Q: The target is a DUF3006 domain-containing protein, with this sequence: MPIYTLDRIVDGKIAVLLLREEESIETTLSIDELPSKAKEGDLLKLTFTKNEQVANVNILKKDTDAAIKKATSLLEKIKKKNHPTNL

The starting binder is: SLEAAREAAIKEAMSRIKTATDEVLNAKSDKEYARKQLNLEDAAAEAYKISPDFKGLLKGLRQLRLALNLINYSLSERKIYLNRFIKSELQ

Structure prediction before any mutation:
């Protein structure tokens, strides 16, 4: 089952989703097709009709929390590098 | 030769990433930073199409954007952490 990242919302209307397995693959949806609680950084499970229209979008809470922890851990690693930058 | 052409393409991709990085670091507003940061991610994505060695750069840039947005750092703080990340990835 493919998982998407809600990468960004453009003009408050269009959501850009990245396929988590291959993030060079972008898909767009209207924000009206998202759960109302969805926000940038959420991991989403999409199901499709036979016509390739989105049938359902679910927020994957546990996977989202894990992704946020990874992002925060990256920032902590960057902060812990030795001295502030001098070239 | 094919090897030389591939090396030239990688070098050009690195040049584009460095140029996009400078534009982020020179951003004068939060709105300009956000736009330039997405341009930098686009440059990294194009580089990834040429060489898999850029996968870590692309993933890290996206993860850093998420983390910096969650914490809502100032413009200058975001530039410091972005610059630090880029230097570590391009060494």
């Amino acid at each position: 089952m493919p998982i998407y990242t809600l990468d960004r919302i453009v003009d408050g209307k269009i959501a850009v989703l990245l396929l988590r397995e291959e993030e060079s693959i972008e898909t767009t949806l209207s924000i009206d097709e998202l759960p109302s609680k969805a926000k940038e950084g959420d991991l989403l499970k999409l199901t499709f009709t036979k016509n390739e229209q989105v049938a359902n979008v679910n927020i994957l809470k546990k996977d989202t929390d894990a992704a946020i922890k990874k992002a925060t851990s990256l920032l902590e690693k960057i902060k812990k590098k030795n001295h502030p930058t001098n070239l | 030769s094919l090897e030389a052409a591939r090396e030239a393409a990688i070098k050009e991709a690195m040049s584009r990433i460095k140029t996009a990085t400078d534009e982020v670091l020179n951003a004068k507003s939060d709105k300009e930073y956000a736009r330039k940061q997405l341009n930098l991610e686009d440059a990294a994505a194009e580089a990834y199409k040429i060489s898999p060695d850029f996968k870590g750069l692309l993933k890290g840039l996206r993860q850093l954007r998420l983390a910096l947005n969650l914490i809502n750092y100032s413009l200058s703080e975001r530039k410091i952490y972005l610059n630090r990340f880029i230097k570590s990835e391009l060494q």

A: All structures and binding outcomes here are predictions, with no measured affinities behind them.

Q: Would L68A+F85L make the binder better?

A: Probably not; it looks far worse. In the starting design, our reference, L68 in helix 3 rests against the target's L75, and F85 in helix 4 against its L74 and I78. The variant has no reliable bound structure. Both changes shrink hydrophobic side chains, which plausibly leaves this greasy patch poorly covered.

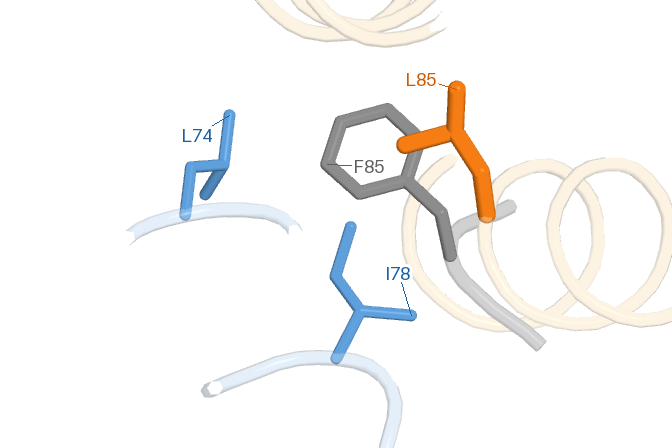
F85L beside target L74 and I78, with the old side chain gray, the new one orange and target residues blue. The close-ups each come from a single predicted structure, whose polar contacts are dashed; only those that persist from model to model count as bonds in the text.

Q: L68F+K87Y would impair recognition of the target. True?

A: Not true; predicted recognition stays about steady, so the reference stands. Phenylalanine meets the target's L75 as leucine does, suggesting room for a larger hydrophobe. Position 87 makes no lasting contact either way. The binder's L64 picks up target L74 and L75, and its Q63 reaches L74, without evident benefit.

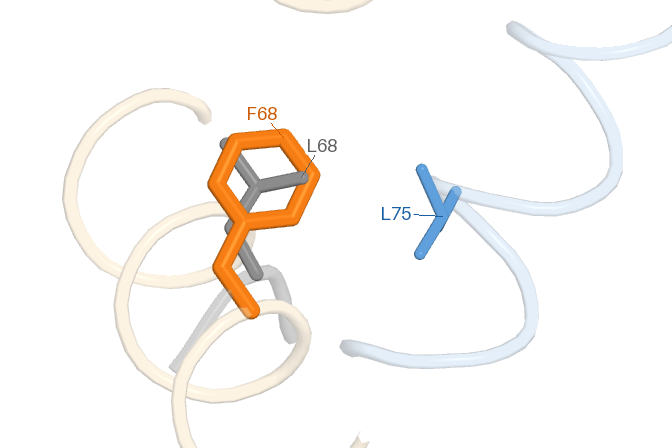
L68F beside target L75.

Q: How does I71L+S88E alter the way the binder recognises the target?

A: Predicted recognition improves, and this variant becomes the reference. Binder position 71 only grazes the target's L75, before and after. In helix 4, the hydrogen bond from S88 to the target's K81 gives way to packing and a salt bridge from E88. Pairing opposite charges may help, though neither change appears alone.

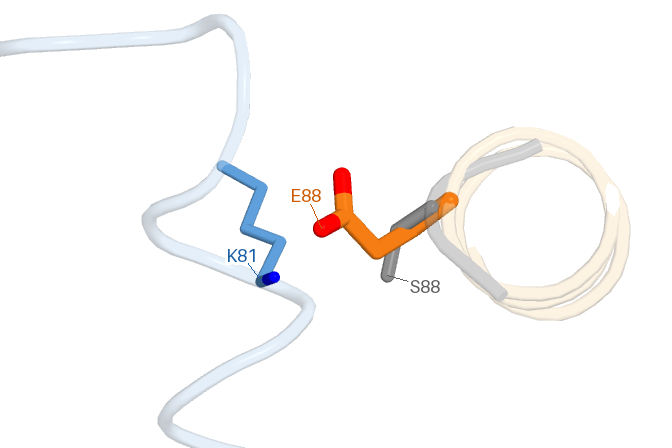
S88E beside target K81.

Q: Should I expect L66E+A67S to boost binding?

A: No, expect a steep decline, with no dependable docked arrangement. In the reference's helix 3, L66 lies against the target's G41 and A71, while A67 nestles against its A71, T72 and L75. Burying a charge and a hydroxyl there would probably cost water interactions that the target cannot replace.

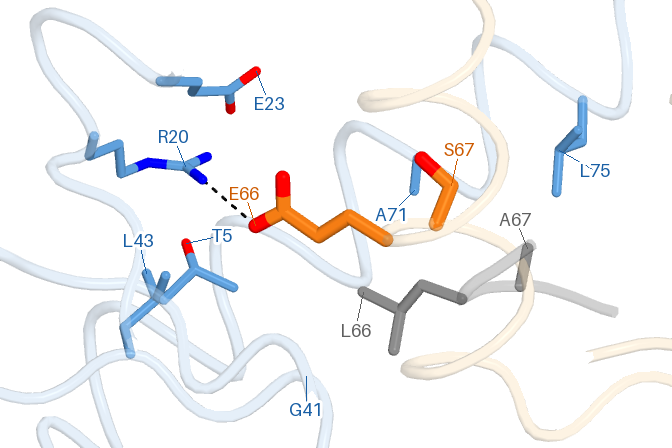
L66E+A67S among target residues including G41, A71 and L75.

Q: Does K59T+L68M compromise binding relative to the reference?

A: No, it is a predicted improvement, and both changes carry forward. In helix 3, K59 gives up a salt bridge with the target's E23, which threonine merely brushes. M68 keeps the contact with target L75, while the binder's Q63 and L64 gain target L74. Flexible methionine may fit better, but similar gains accompany L68F+K87Y without benefit, so the cause is uncertain.

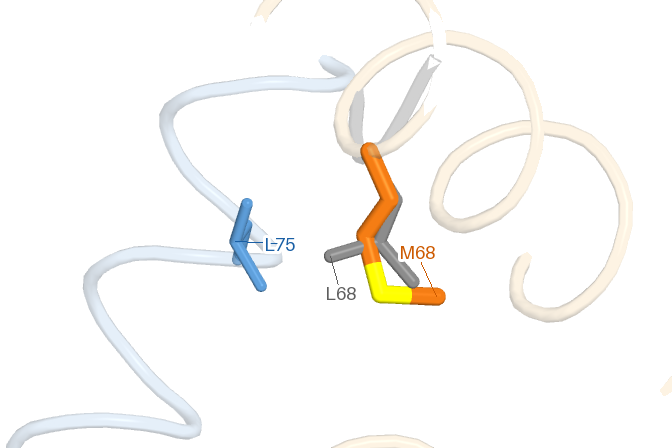
L68M beside target L75.

Q: Would R6E+E88S make the binder better?

A: Probably not; it looks about unchanged, and we keep the reference. Position 6 in helix 1 has no stable target contact with either charge. Restoring S88 trades the salt bridge to the target's K81 for a hydrogen bond. That bridge therefore seems dispensable, which cautions against crediting S88E for the earlier gain.

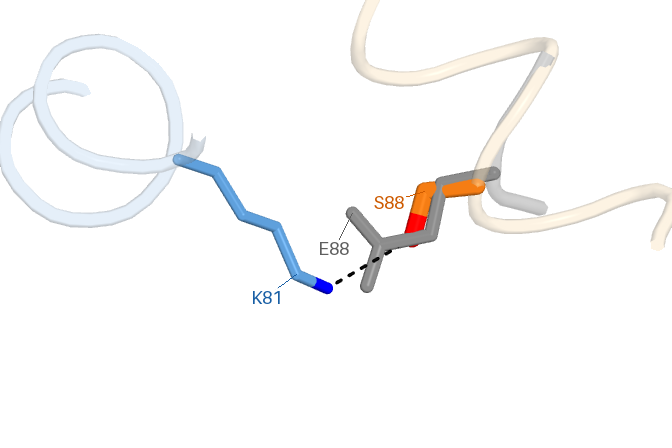
E88S beside target K81.

Q: A67S+F85L would impair recognition of the target. True?

A: True, predicted recognition is severely impaired, and the binder finds no convincing placement. In the reference, A67 fits against the target's A71, T72 and L75, and F85 covers its I78. Added polarity or lost aromatic bulk could each disturb that packing. Both changes appear in earlier heavy losses, but always with a partner, so blame stays unresolved.

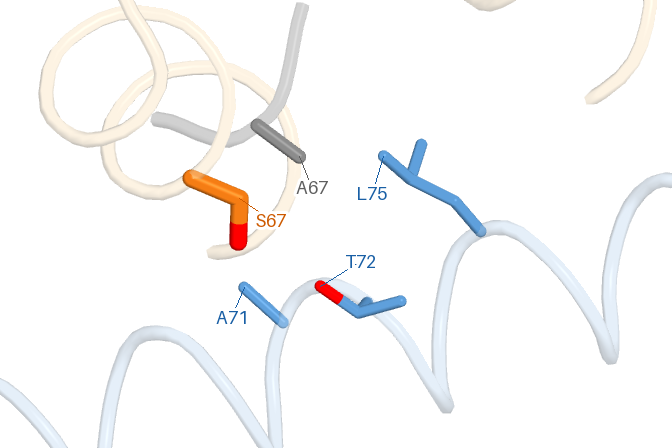
A67S beside target A71, T72 and L75.

Q: How does R62G+Y73D alter the way the binder recognises the target?

A: Predicted recognition worsens sharply, leaving no trustworthy complex. The reference's R62, in helix 3, leans on the target's L18, hydrogen-bonds to its E23 backbone and pairs with its E26. The binder's loop residue Y73 touches target L75 and hydrogen-bonds to K79. Both side chains combine packing with polar bonding, which glycine and short aspartate probably cannot reproduce. Glycine may also loosen the helix.

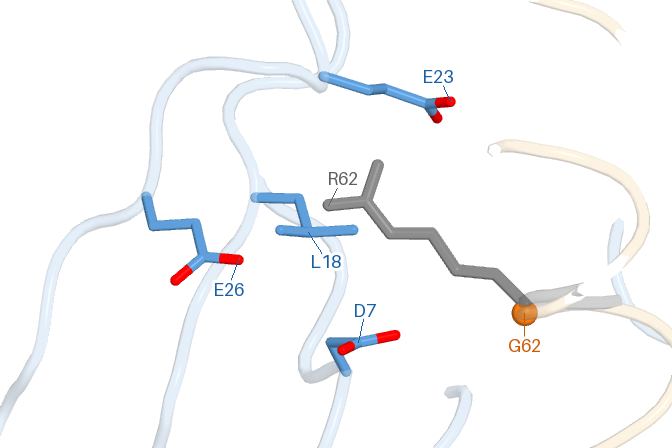
R62G, with the variant overlaid on the earlier design's pose, near target D7, L18, E23 and E26.

Q: Should I expect Q37L+A45L to boost binding?

A: Yes, a boost is likely, and this becomes the reference. Both positions are in helix 2, and neither has a steady contact beforehand. L37 still has none, but L45 reaches the target's S24, so its extra length may extend the interface. The gain comes despite binder Q63 losing target L74 and binder L66 losing target A71.

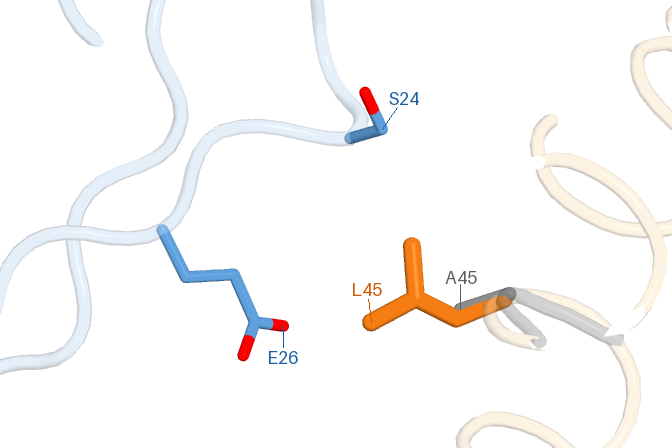
A45L beside target S24 and E26.

Q: Does Y81W+R84K compromise binding relative to the reference?

A: No, it roughly matches it in the predictions and is not adopted. In helix 4, tryptophan retains tyrosine's contacts with the target's L75 and K79 but swaps I78 for H83. R84 lies along target I78 and hydrogen-bonds to H83 and the backbone of I78 and K79; lysine only touches N82. Binder E88 adds packing against target K81. Apparently this edge tolerates rearrangement.

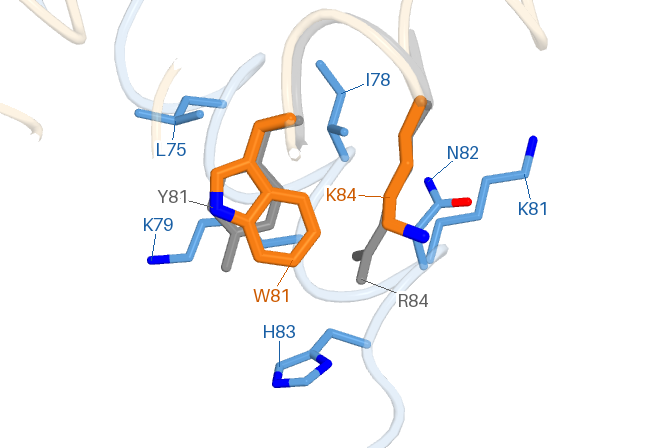
Y81W+R84K near target L75, I78, K79, N82 and H83.

Q: Would Y48S+R62V make the binder better?

A: Probably not; it looks much worse. Y48 in helix 2 hydrogen-bonds to the target's E22 and rests against E22 and S24, whereas serine holds no contact. V62 loses arginine's links to target L18, E23 and E26, only skimming D7. Small packing gains elsewhere do not compensate. This acidic region seems to need long side chains that donate hydrogen bonds.

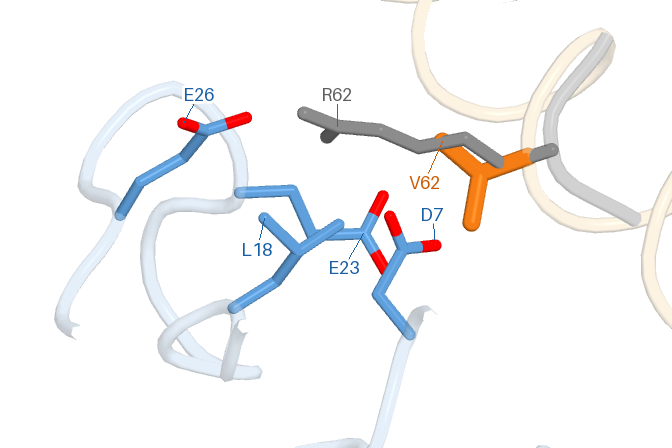
R62V near target D7, L18, E23 and E26.

Q: L38E+Y81D would impair recognition of the target. True?

A: True, recognition is predicted to suffer. L38 in helix 2 lies against the target's R8, but glutamate forms no lasting contact despite its complementary charge. The binder's D81 still touches target L75 and I78 but loses K79, and its R84 loses the hydrogen bonds to the target's backbone. Nonpolar packing may matter more here than charge matching.

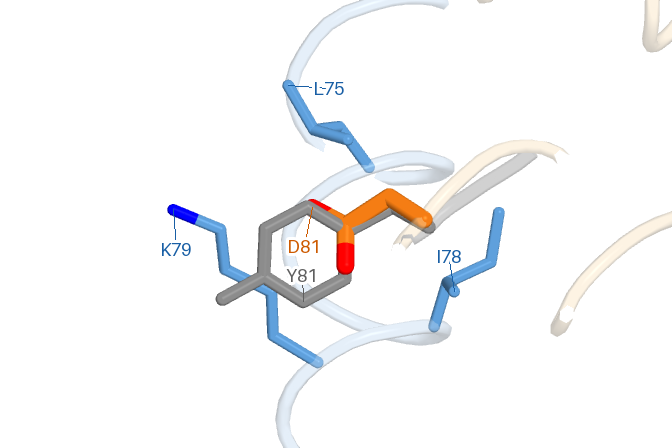
Y81D beside target L75, I78 and K79.

Q: How does R6K+I86V alter the way the binder recognises the target?

A: Predicted recognition is essentially unchanged, so the reference stays. These conservative changes, in helices 1 and 4, involve no persistent target contact before or after. The binder's F85 regains the target's L74, with no apparent advantage.

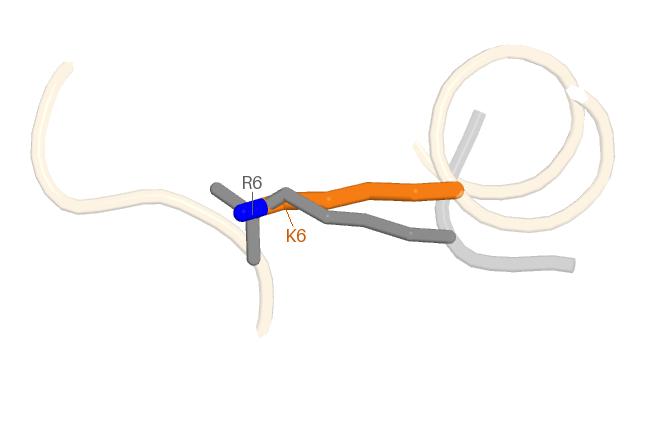
R6K, with no target residue close enough to draw.

Q: Should I expect L64Q+R84E to boost binding?

A: No, expect a large decline. L64 in helix 3 sits among the target's L74, L75 and I78, and polar glutamine retains only L75. E84 loses arginine's hydrogen bonds and just grazes target I78 and N82, while binder Y73 loses its bond to target K79. Since lysine at 84 is tolerated alongside Y81W, lost hydrophobic packing at 64 is a plausible cause, though charge reversal could contribute.

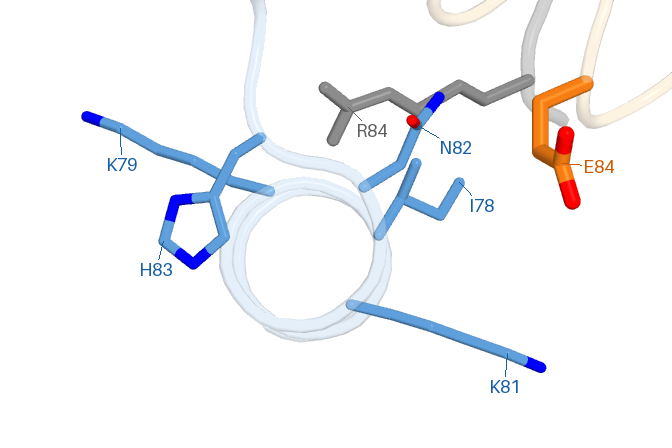
R84E near target I78, K79, N82 and H83.

Q: Does L45A+K49A compromise binding relative to the reference?

A: Yes, the predictions say it does. Shortening L45 removes its contact with the target's S24, and nearby binder Y48 loses its hydrogen bond to target E22, although binder L66 recovers target A71. Position 49, also in helix 2, has no steady contact either way. This supports a role for L45, without excluding an indirect effect of K49A.

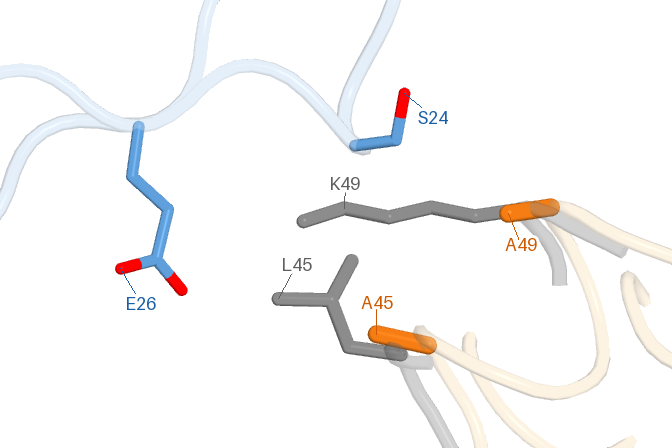
L45A+K49A near target S24 and E26.

Q: Would L71K+R84E make the binder better?

A: Probably not; it looks about level, and the reference holds. The binder's K71 lies against the target's T72 and L75, where leucine only skims L75. E84 keeps contact with target I78 but none of arginine's hydrogen bonds. Binder Y73 adds packing against target K79, and binder Y81 against target N82. Unless these gains mask a cost, R84E is tolerable, pointing to L64Q in the earlier loss.

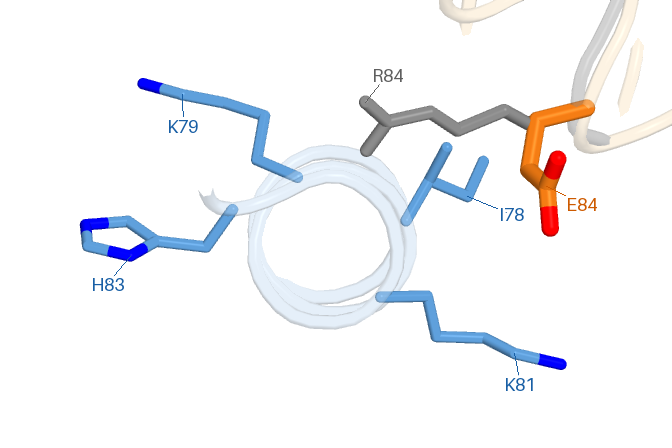
R84E near target I78, K79, K81 and H83.

Q: Which design comes out best overall?

A: The one carrying Q37L+A45L+K59T+L68M+I71L+S88E, which has a confidently modelled interface and is predicted to bind far better than the start: SLEAAREAAIKEAMSRIKTATDEVLNAKSDKEYARKLLNLEDAALEAYKISPDFKGLLTGLRQLRLAMNLLNYSLSERKIYLNRFIKEELQ

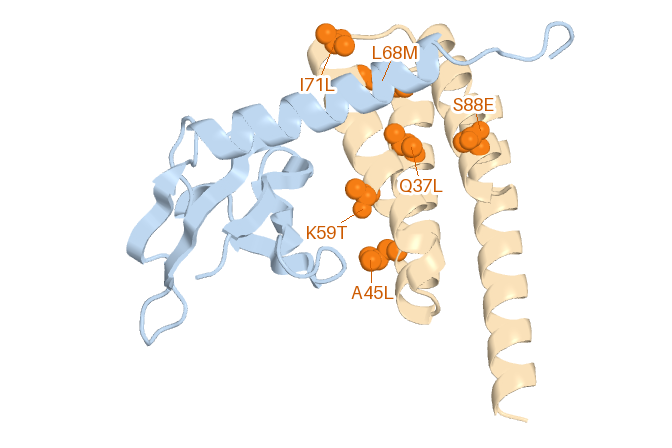
The final complex, with the target pale blue, the binder pale orange and side chains that differ from the start as orange spheres.

Q: What does this target want from a binder?

A: The predictions favor hydrophobic cover for the target's helical face around A71, L74, L75 and I78. On the binder, that means leucine at 64, small nonpolar alanine at 67, methionine or another sizeable hydrophobe at 68, and aromatics at 73, 81 and 85. Beside these, binder L66 covers target G41 and binder L70 meets target I68.

At the target's acidic E22, E23 and E26, they favor the reach and hydrogen bonding of binder R62 and Y48, with L45 against target S24. Binder R65 pairs with target D7 and L38 rests on target R8, though R65 is never varied. Binder positions 71, 84 and 88 appear more forgiving.

The predictions argue against shrinking the large packing residues, shortening R62 or Y48, or putting polar groups into the hydrophobic center, even near an opposite charge. Because every change comes paired with another, these preferences remain inferences about individual positions.